User: What is the target, and where does the binder sit?

Model: It is a bL12 C-terminal domain-containing protein from Dictyobacter, possibly just one domain of it. The site is mostly helical, with hydrophobic side chains among many lysines and arginines. All structures and binding effects here come from computation, not measurement.

User: The target sequence is: MHIFGGFKNRSQQWEPEKPSFTSLQEEIVWDLTYKGKIFAIKTYRVRTGVGLREAKQAVESIERELKAAANPYMDTDKLQSMVQAGQKLQAIKYYREMTGVGLKEAKEAVDWLGASLCNR

The starting minibinder, 92 residues long, is: MKLLEFYNYLKESFKNGEISSEEAQSKLLSFIEENGLLDKVIEEEDDDEKFDFLADLQEALRFYLENGGNLDEDFEEELEEYFEEEYAEYFQ

The predicted pose of the binder on its target:
Amino acid sequence: MHIFGGFKNRSQQWEPEKPSFTSLQEEIVWDLTYKGKIFAIKTYRVRTGVGLREAKQAVESIERELKAAANPYMDTDKLQSMVQAGQKLQAIKYYREMTGVGLKEAKEAVDWLGASLCNR
Amino acid sequence: MKLLEFYNYLKESFKNGEISSEEAQSKLLSFIEENGLLDKVIEEEDDDEKFDFLADLQEALRFYLENGGNLDEDFEEELEEYFEEEYAEYFQ
Repeated sequence: MHIFGGFKNRSQQWEPEKPSFTSLQEEIVWDLTYKGKIFAIKTYRVRTGVGLREAKQAVESIERELKAAANPYMDTDKLQSMVQAGQKLQAIKYYREMTGVGLKEAKEAVDWLGASLCNR
Repeated sequence: MKLLEFYNYLKESFKNGEISSEEAQSKLLSFIEENGLLDKVIEEEDDDEKFDFLADLQEALRFYLENGGNLDEDFEEELEEYFEEEYAEYFQ
């Protein structure tokens, strides 16, 4: 709220500029929120010096904690948006995380949603 | 063609202006489905790591496309090594 202006001619309003972080976990949470999992893995690897596999495991652990602390209800607008953007595997992952069902059931649900969005 | 070879082909095709972002994403998903990779992972039960690999690959392509094909070369090299190690472990 402190920046009012169309004074910035550079197009940075859709992604906030990354703050400085002292805490690695806070930086990874920011990266997960604004950049995505792959970028967060890179950050963790750079900051800790561990291999990519270990960084992936650590970022995934932080991601699970973040989602567990969040509201357990499914955001159907988010799910629909992922399907419409062709992010089917991410939609399946999200559906499983929010519902606890297996991959087959999640895929069937996402397929049904995609078919429902095809035509009115 | 192997999955990672096709993934790299899509990145190059986008960078050369031959396909759109939406086309690249659709083609990757179609490749995964038409080659039975998603069905195989689902049938193997509790193979969350293989599913996560496929999902991570789709996200990595999306991130590349959203950045207009202009990712840092060091980061792209790290991603290639990451995916090659994971693919060799999970899919042969």

What happens if the binder takes D56H, D72M and E86D?

Model: Asp56 and Glu86 form salt bridges with target Lys37 and Arg53, while Asp72 grazes target Lys42. This step is predicted to impair binding. No reliable pose emerges, but weakened charge pairing is a plausible cause.

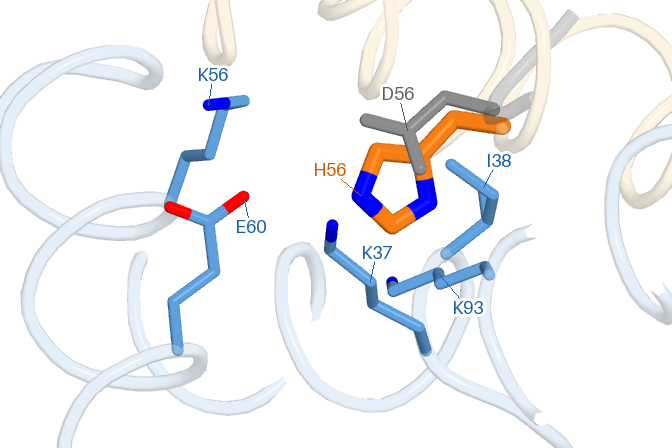
D56H overlaid on the earlier pose near target Lys37 and Glu60, with the old side chain gray, the new orange and target residues blue. Dashes in these pictures mark polar contacts in a single prediction; only those that persist from model to model count as bonds in the text.

User: What about F51V, D56K and E86F?

Model: Phe51 rests against target Leu89, Ile92, Lys93 and Leu103, and the two acids make the bridges just described. Predicted affinity is lower, and the placement is uncertain. Both acids are gone, and Lys56 on the binder may repel target Lys37.

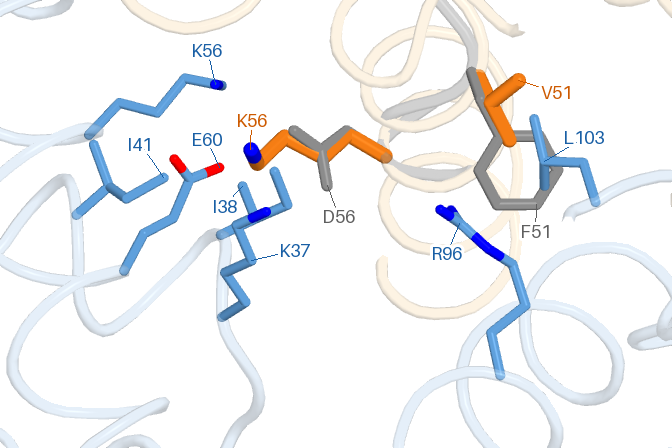
F51V and D56K overlaid on the earlier pose near target Leu103 and Lys37.

User: And I32K, F83Y and E86D?

Model: Ile32 brushes target Leu89, Phe83 has no lasting contact, and Glu86 pairs with target Arg53. Predicted affinity is about the same, though without a dependable pose to interpret. The starting design stays.

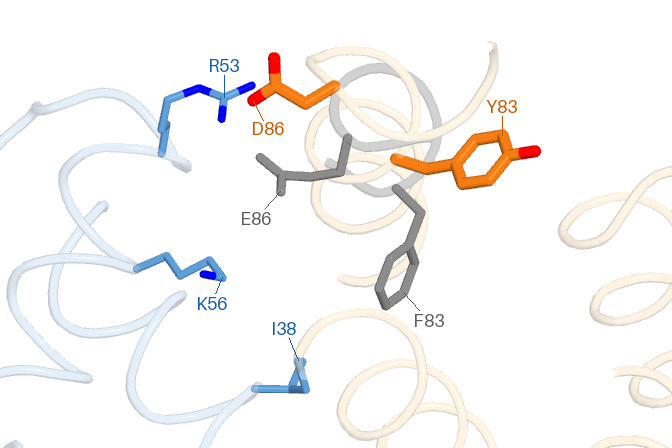
E86D and F83Y overlaid on the earlier pose near target Arg53, Lys56 and Ile38.

User: How do D48Y, D56E and Y82F fare?

Model: Asp48 and Asp56 pair with target Arg96 and Lys37, and Tyr82 lies against target Leu52 and Lys56. The step is computed to be neutral and is not kept. Tyr48 meets target Arg96 and Leu103, while binder Asp52 takes over the Arg96 bridge. Glu56 bridges target Lys37 and Lys56, and Phe82 adds target Arg53. Preserved charge pairing may explain the tolerance.

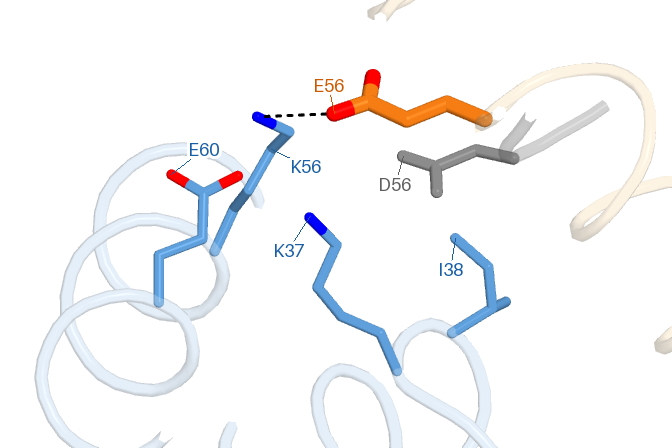
D56E beside target Lys37, Lys56 and Glu60.

User: What do E33P, D48A and E89D do?

Model: Glu33 bridges to target Lys88 and Asp48 to target Arg96, while Glu89 has no regular partner. The combination is computed to be unfavorable, with no trustworthy pose. Two bridging acids disappear, and proline may disrupt the binder's second helix.

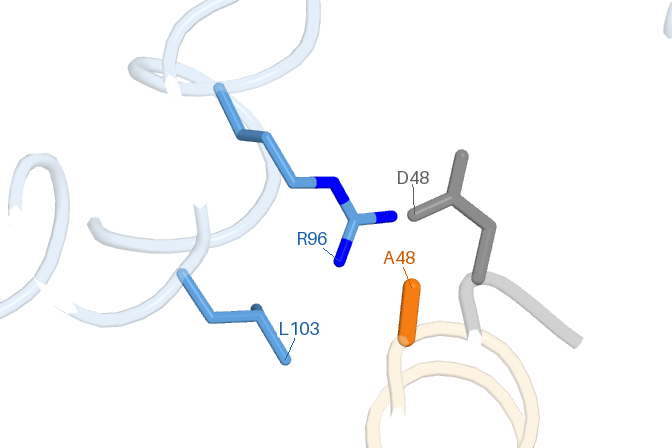
D48A beside target Arg96 and Leu103.

User: Suppose we make I32V, E33Q and F75Y?

Model: Ile32 skims target Leu89, Glu33 pairs with target Lys88, and Phe75 contacts target Ile38 and Lys42. Binding is predicted to weaken. The pose is unresolved, though losing the charge at position 33 could contribute.

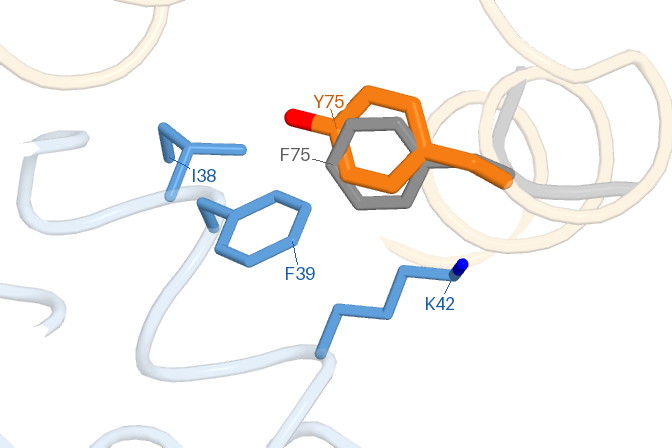
F75Y overlaid on the earlier pose near target Ile38, Phe39 and Lys42.

User: What about F75Y with E66N and E78L?

Model: Phe75 touches target Ile38 and Lys42, Glu66 has no stable contact, and Glu78 bridges to target Arg45. Predicted affinity is essentially unchanged, so the starting design stays. The pose shifts, putting Tyr75 against target Ile38 and Phe39, and Leu78 against Ile38 and Lys42. Binder Glu81 picks up target Arg45, perhaps compensating for the lost acid.

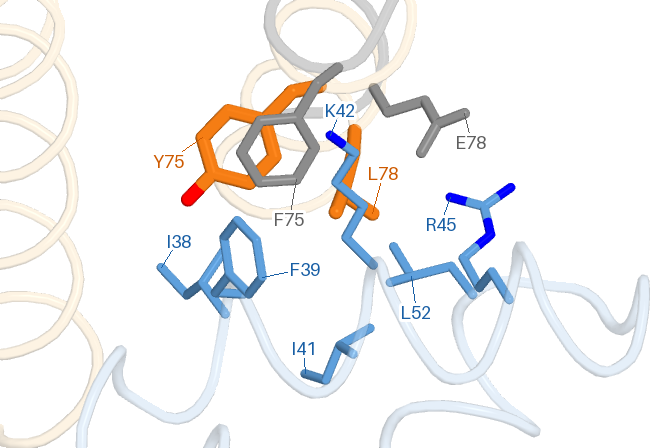
E78L and F75Y among target Ile38, Phe39, Lys42 and Arg45.

User: And L29E, R62N and Y90A?

Model: Leu29 leans on target Lys88 and Arg62 on target Gln87, while Tyr90 makes no consistent contact. This set is predicted to impair binding. Lost packing is possible, but no pose is firm enough to show it.

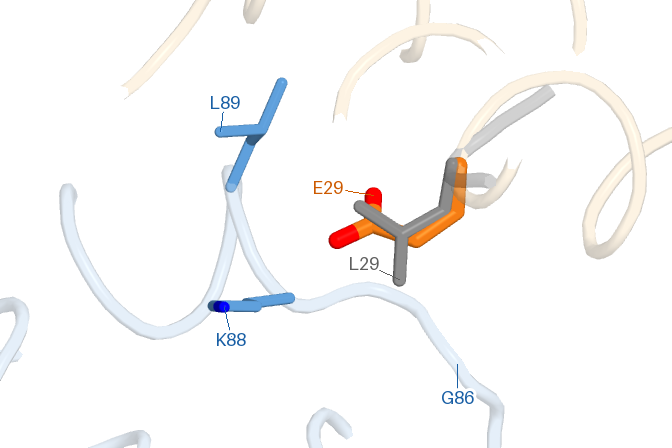
L29E beside target Lys88 and Leu89.

User: How about L38W, V41W and F51M?

Model: Leu38 contacts target Leu89 and Lys107, Val41 grazes target Leu103, and Phe51 sits by target Leu89, Ile92, Lys93 and Leu103. Predicted affinity is lower, with no settled pose. Two bulky tryptophans may crowd this patch.

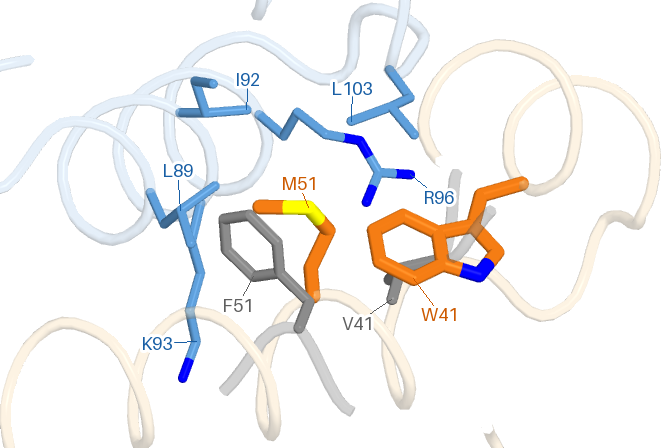
F51M and V41W near target Leu89, Ile92 and Leu103.

User: What follows from D56L, E59N and E78A?

Model: Asp56 bridges to target Lys37, Glu59 hydrogen-bonds to that lysine's backbone, and Glu78 pairs with target Arg45. The step is computed to be unfavorable. The pose is doubtful, but removing three acids probably suits this positive surface poorly.

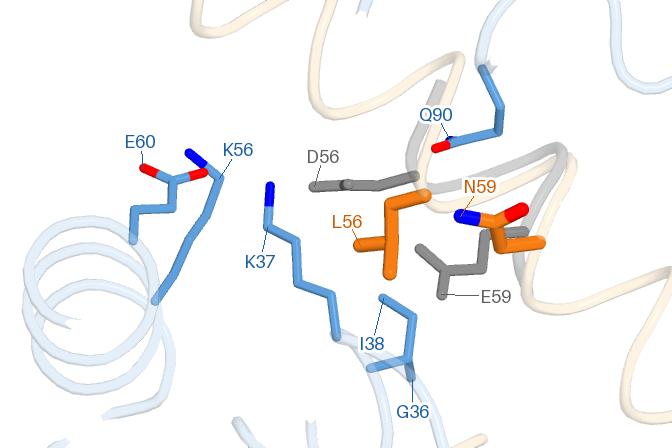
D56L and E59N overlaid on the earlier pose near target Lys37 and Gln90.

User: What about D47E, A55V and E78F?

Model: Asp47 has no lasting contact, Ala55 makes a backbone hydrogen bond to target Gln90, and Glu78 pairs with target Arg45. Predicted affinity is much higher, making this the best design so far.

In a shifted pose, Phe78 nestles among target Ile38, Ile41, Lys42, Arg45 and Leu52. Val55 meets target Leu89, Glu47 reaches target Leu103, and binder Asp39 bridges to target Lys107. The ring plausibly buries hydrophobic surface, including the carbon stems of lysine and arginine, though no change is tested alone.

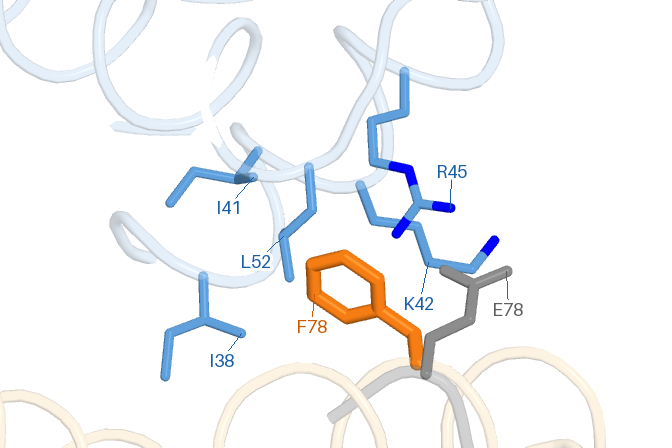
E78F among target Ile38, Ile41, Lys42, Arg45 and Leu52.

User: From that design, what do E44D, V55A and D74E do?

Model: Glu44 has no regular partner, Val55 touches target Leu89, and Asp74 bridges to target Lys42. They are predicted to impair binding. Ala55 regains its backbone bond to target Gln90, but Glu74 loses the bridge. That loss or the smaller side chain at 55 may be responsible.

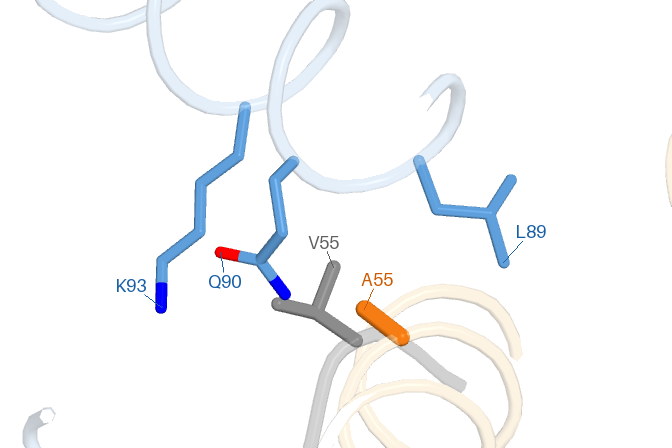
V55A beside target Leu89, Gln90 and Lys93.

User: And D39W, F51W and E81V?

Model: Asp39 and Glu81 pair with target Lys107 and Arg45, and Phe51 contacts target Ile92, Lys93 and Leu103. Predicted affinity is far lower, and no credible pose remains. Two bridging acids are removed, and tryptophan may be too large at 51.

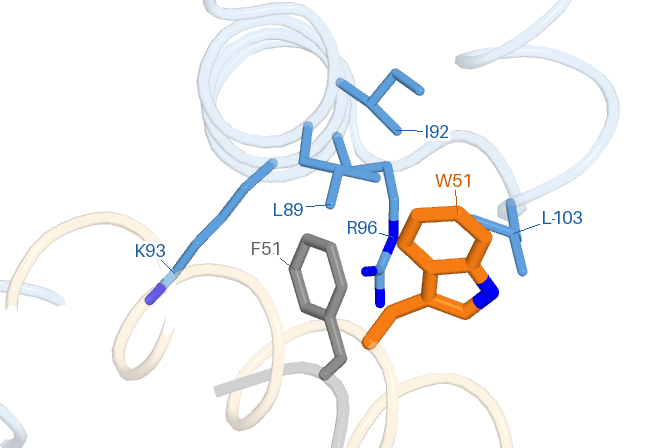
F51W near target Ile92, Lys93 and Leu103.

User: What about L37Y, F51L and L79E?

Model: Leu37 has no stable contact, Phe51 lies against target Ile92, Lys93 and Leu103, and Leu79 just reaches target Ile38. This step is predicted to improve binding greatly and becomes the best design so far.

Leu51 keeps target Lys93 and Leu103, Glu79 rests on target Ile38, and Tyr37 has no steady partner. Binder Leu29 and Ile32 settle onto target Leu89, and binder Asp52 bridges to target Lys93, although Asp74 loses its bridge. Leucine may let the helices seat better, but the credit cannot be divided.

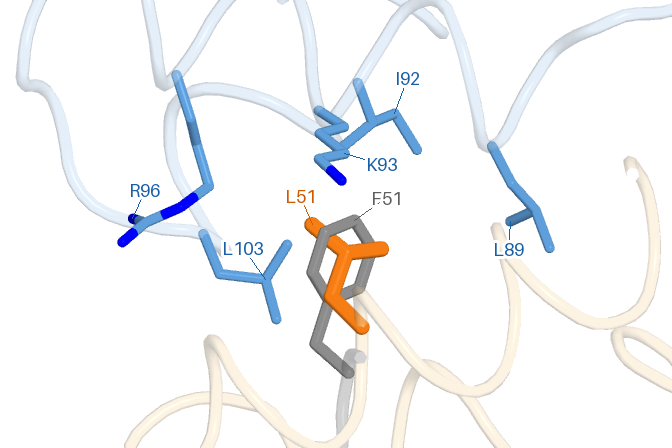
F51L near target Leu89, Lys93 and Leu103.

User: Building on that, what about V41N, E59I and E86Q?

Model: Val41 brushes target Leu103, Glu59 now hydrogen-bonds to target Gln90, and Glu86 bridges to target Lys56. The set is computed to be strongly unfavorable. Asn41 loses contact, while Ile59 and Gln86 still touch their partners without the hydrogen bond or bridge. Those polar interactions probably matter.

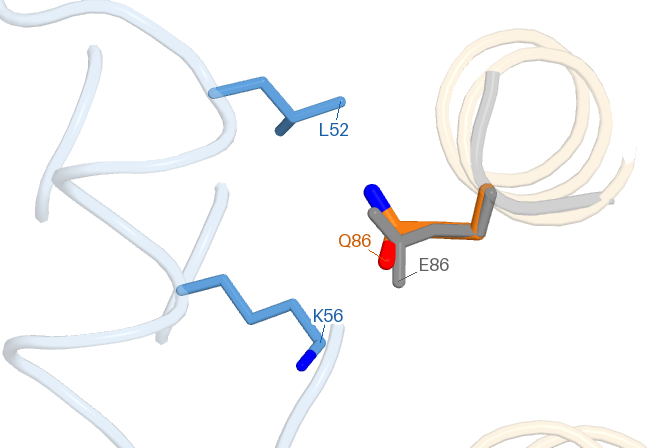
E86Q beside target Leu52 and Lys56.

User: How do E66N, D74E and E79A fare?

Model: Glu66 has no consistent contact, Asp74 skims target Lys42, and Glu79 lies on target Ile38. Predicted affinity is much lower. Glu74 contacts target Lys42, but Ala79 hardly reaches Ile38, and binder Val55 and Glu59 lose packing against target Gln90. Looser packing and less negative charge may both contribute.

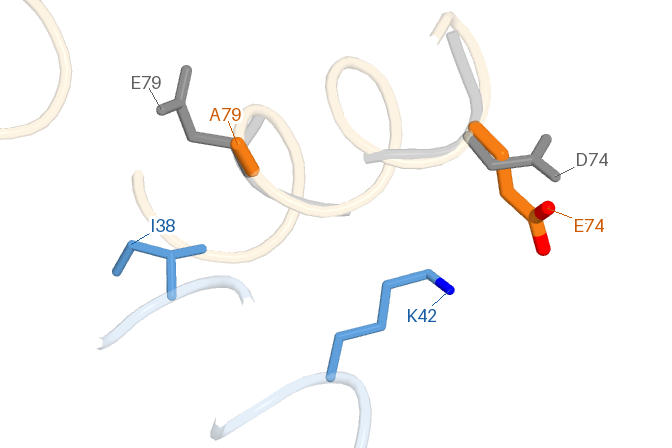
D74E and E79A beside target Lys42 and Ile38.

User: And D56A, F63K and F75Q?

Model: Asp56 bridges to target Lys37, Phe63 rests on target Lys35, and Phe75 covers target Ile38 and Phe39. These are predicted to impair binding severely. Ala56 loses the bridge, Gln75 retains only Phe39, and Lys63 hydrogen-bonds to the Lys35 backbone. That bond apparently cannot offset the lost charge pairing and aromatic packing.

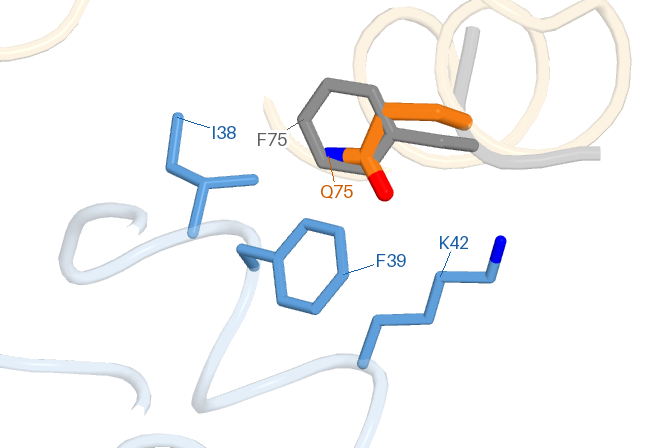
F75Q beside target Ile38, Phe39 and Lys42.

User: What about R62K, F78L and E79L?

Model: Arg62 grazes target Gln87, Phe78 fills the patch from target Ile38 to Leu52, and Glu79 contacts Ile38. The step is computed to be highly unfavorable. Lys62 still grazes Gln87, but Leu78 keeps only target Arg45 and Leu52, and Leu79 scarcely meets Ile38. Leucine probably underfills the space the ring occupied.

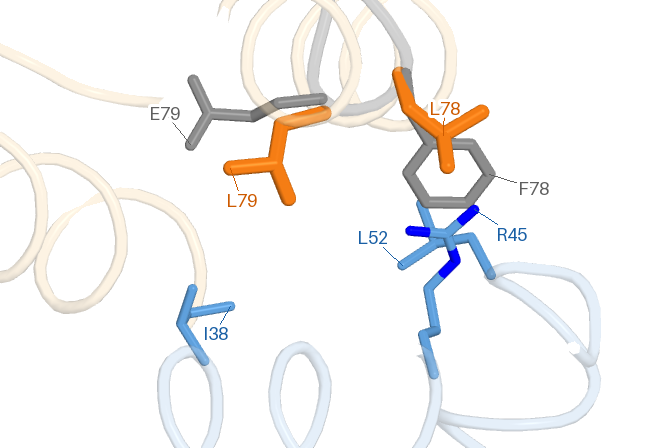
F78L and E79L near target Ile38, Arg45 and Leu52, with the old binder overlaid on the new pose.

User: Which design is best overall?

Model: The one combining D47E, A55V and E78F with L37Y, F51L and L79E. Its predicted affinity is much higher than the starting design's, and its interface is modelled with confidence.

Its sequence is: MKLLEFYNYLKESFKNGEISSEEAQSKLLSFIEENGYLDKVIEEEDEDEKLDFLVDLQEALRFYLENGGNLDEDFEEFEEEYFEEEYAEYFQ

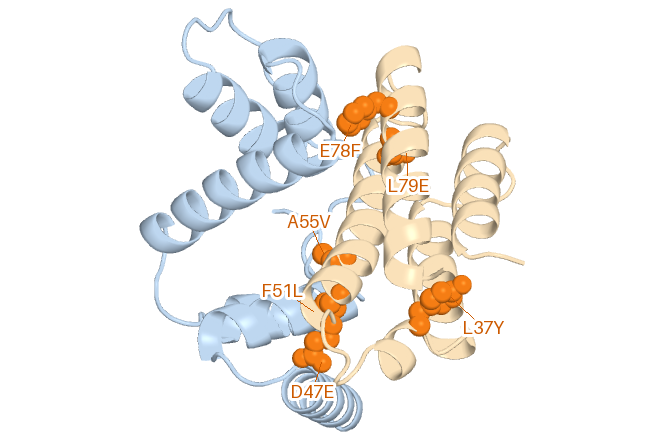
The final complex, with the target pale blue, the binder pale orange and side chains that differ from the start as orange spheres.

User: What does this target want from a binder?

Model: The predictions favor two hydrophobic anchors ringed by acids, with the caveat that changes always come in groups. One anchor is aromatic: binder Phe75, Phe78 and Tyr82 cover the target around Ile38, Phe39, Ile41 and Leu52, supported by Glu79. The other is aliphatic: binder Leu29, Ile32, Ile42, Leu51 and Val55 cover target Leu89, Lys93 and Leu103.

Around them, the predictions favor acids at binder position 33 for target Lys88, 47 and 48 for Arg96, 52 for Lys93, 56 for Lys37, 81 for Arg45, 86 for Lys56 and 89 for Arg53. Binder Glu59 supplies a hydrogen bond to target Gln90.

They argue against stripping these acids, shrinking binder positions 55, 78 or 79, placing glutamine at 75, or crowding the aliphatic anchor with tryptophan.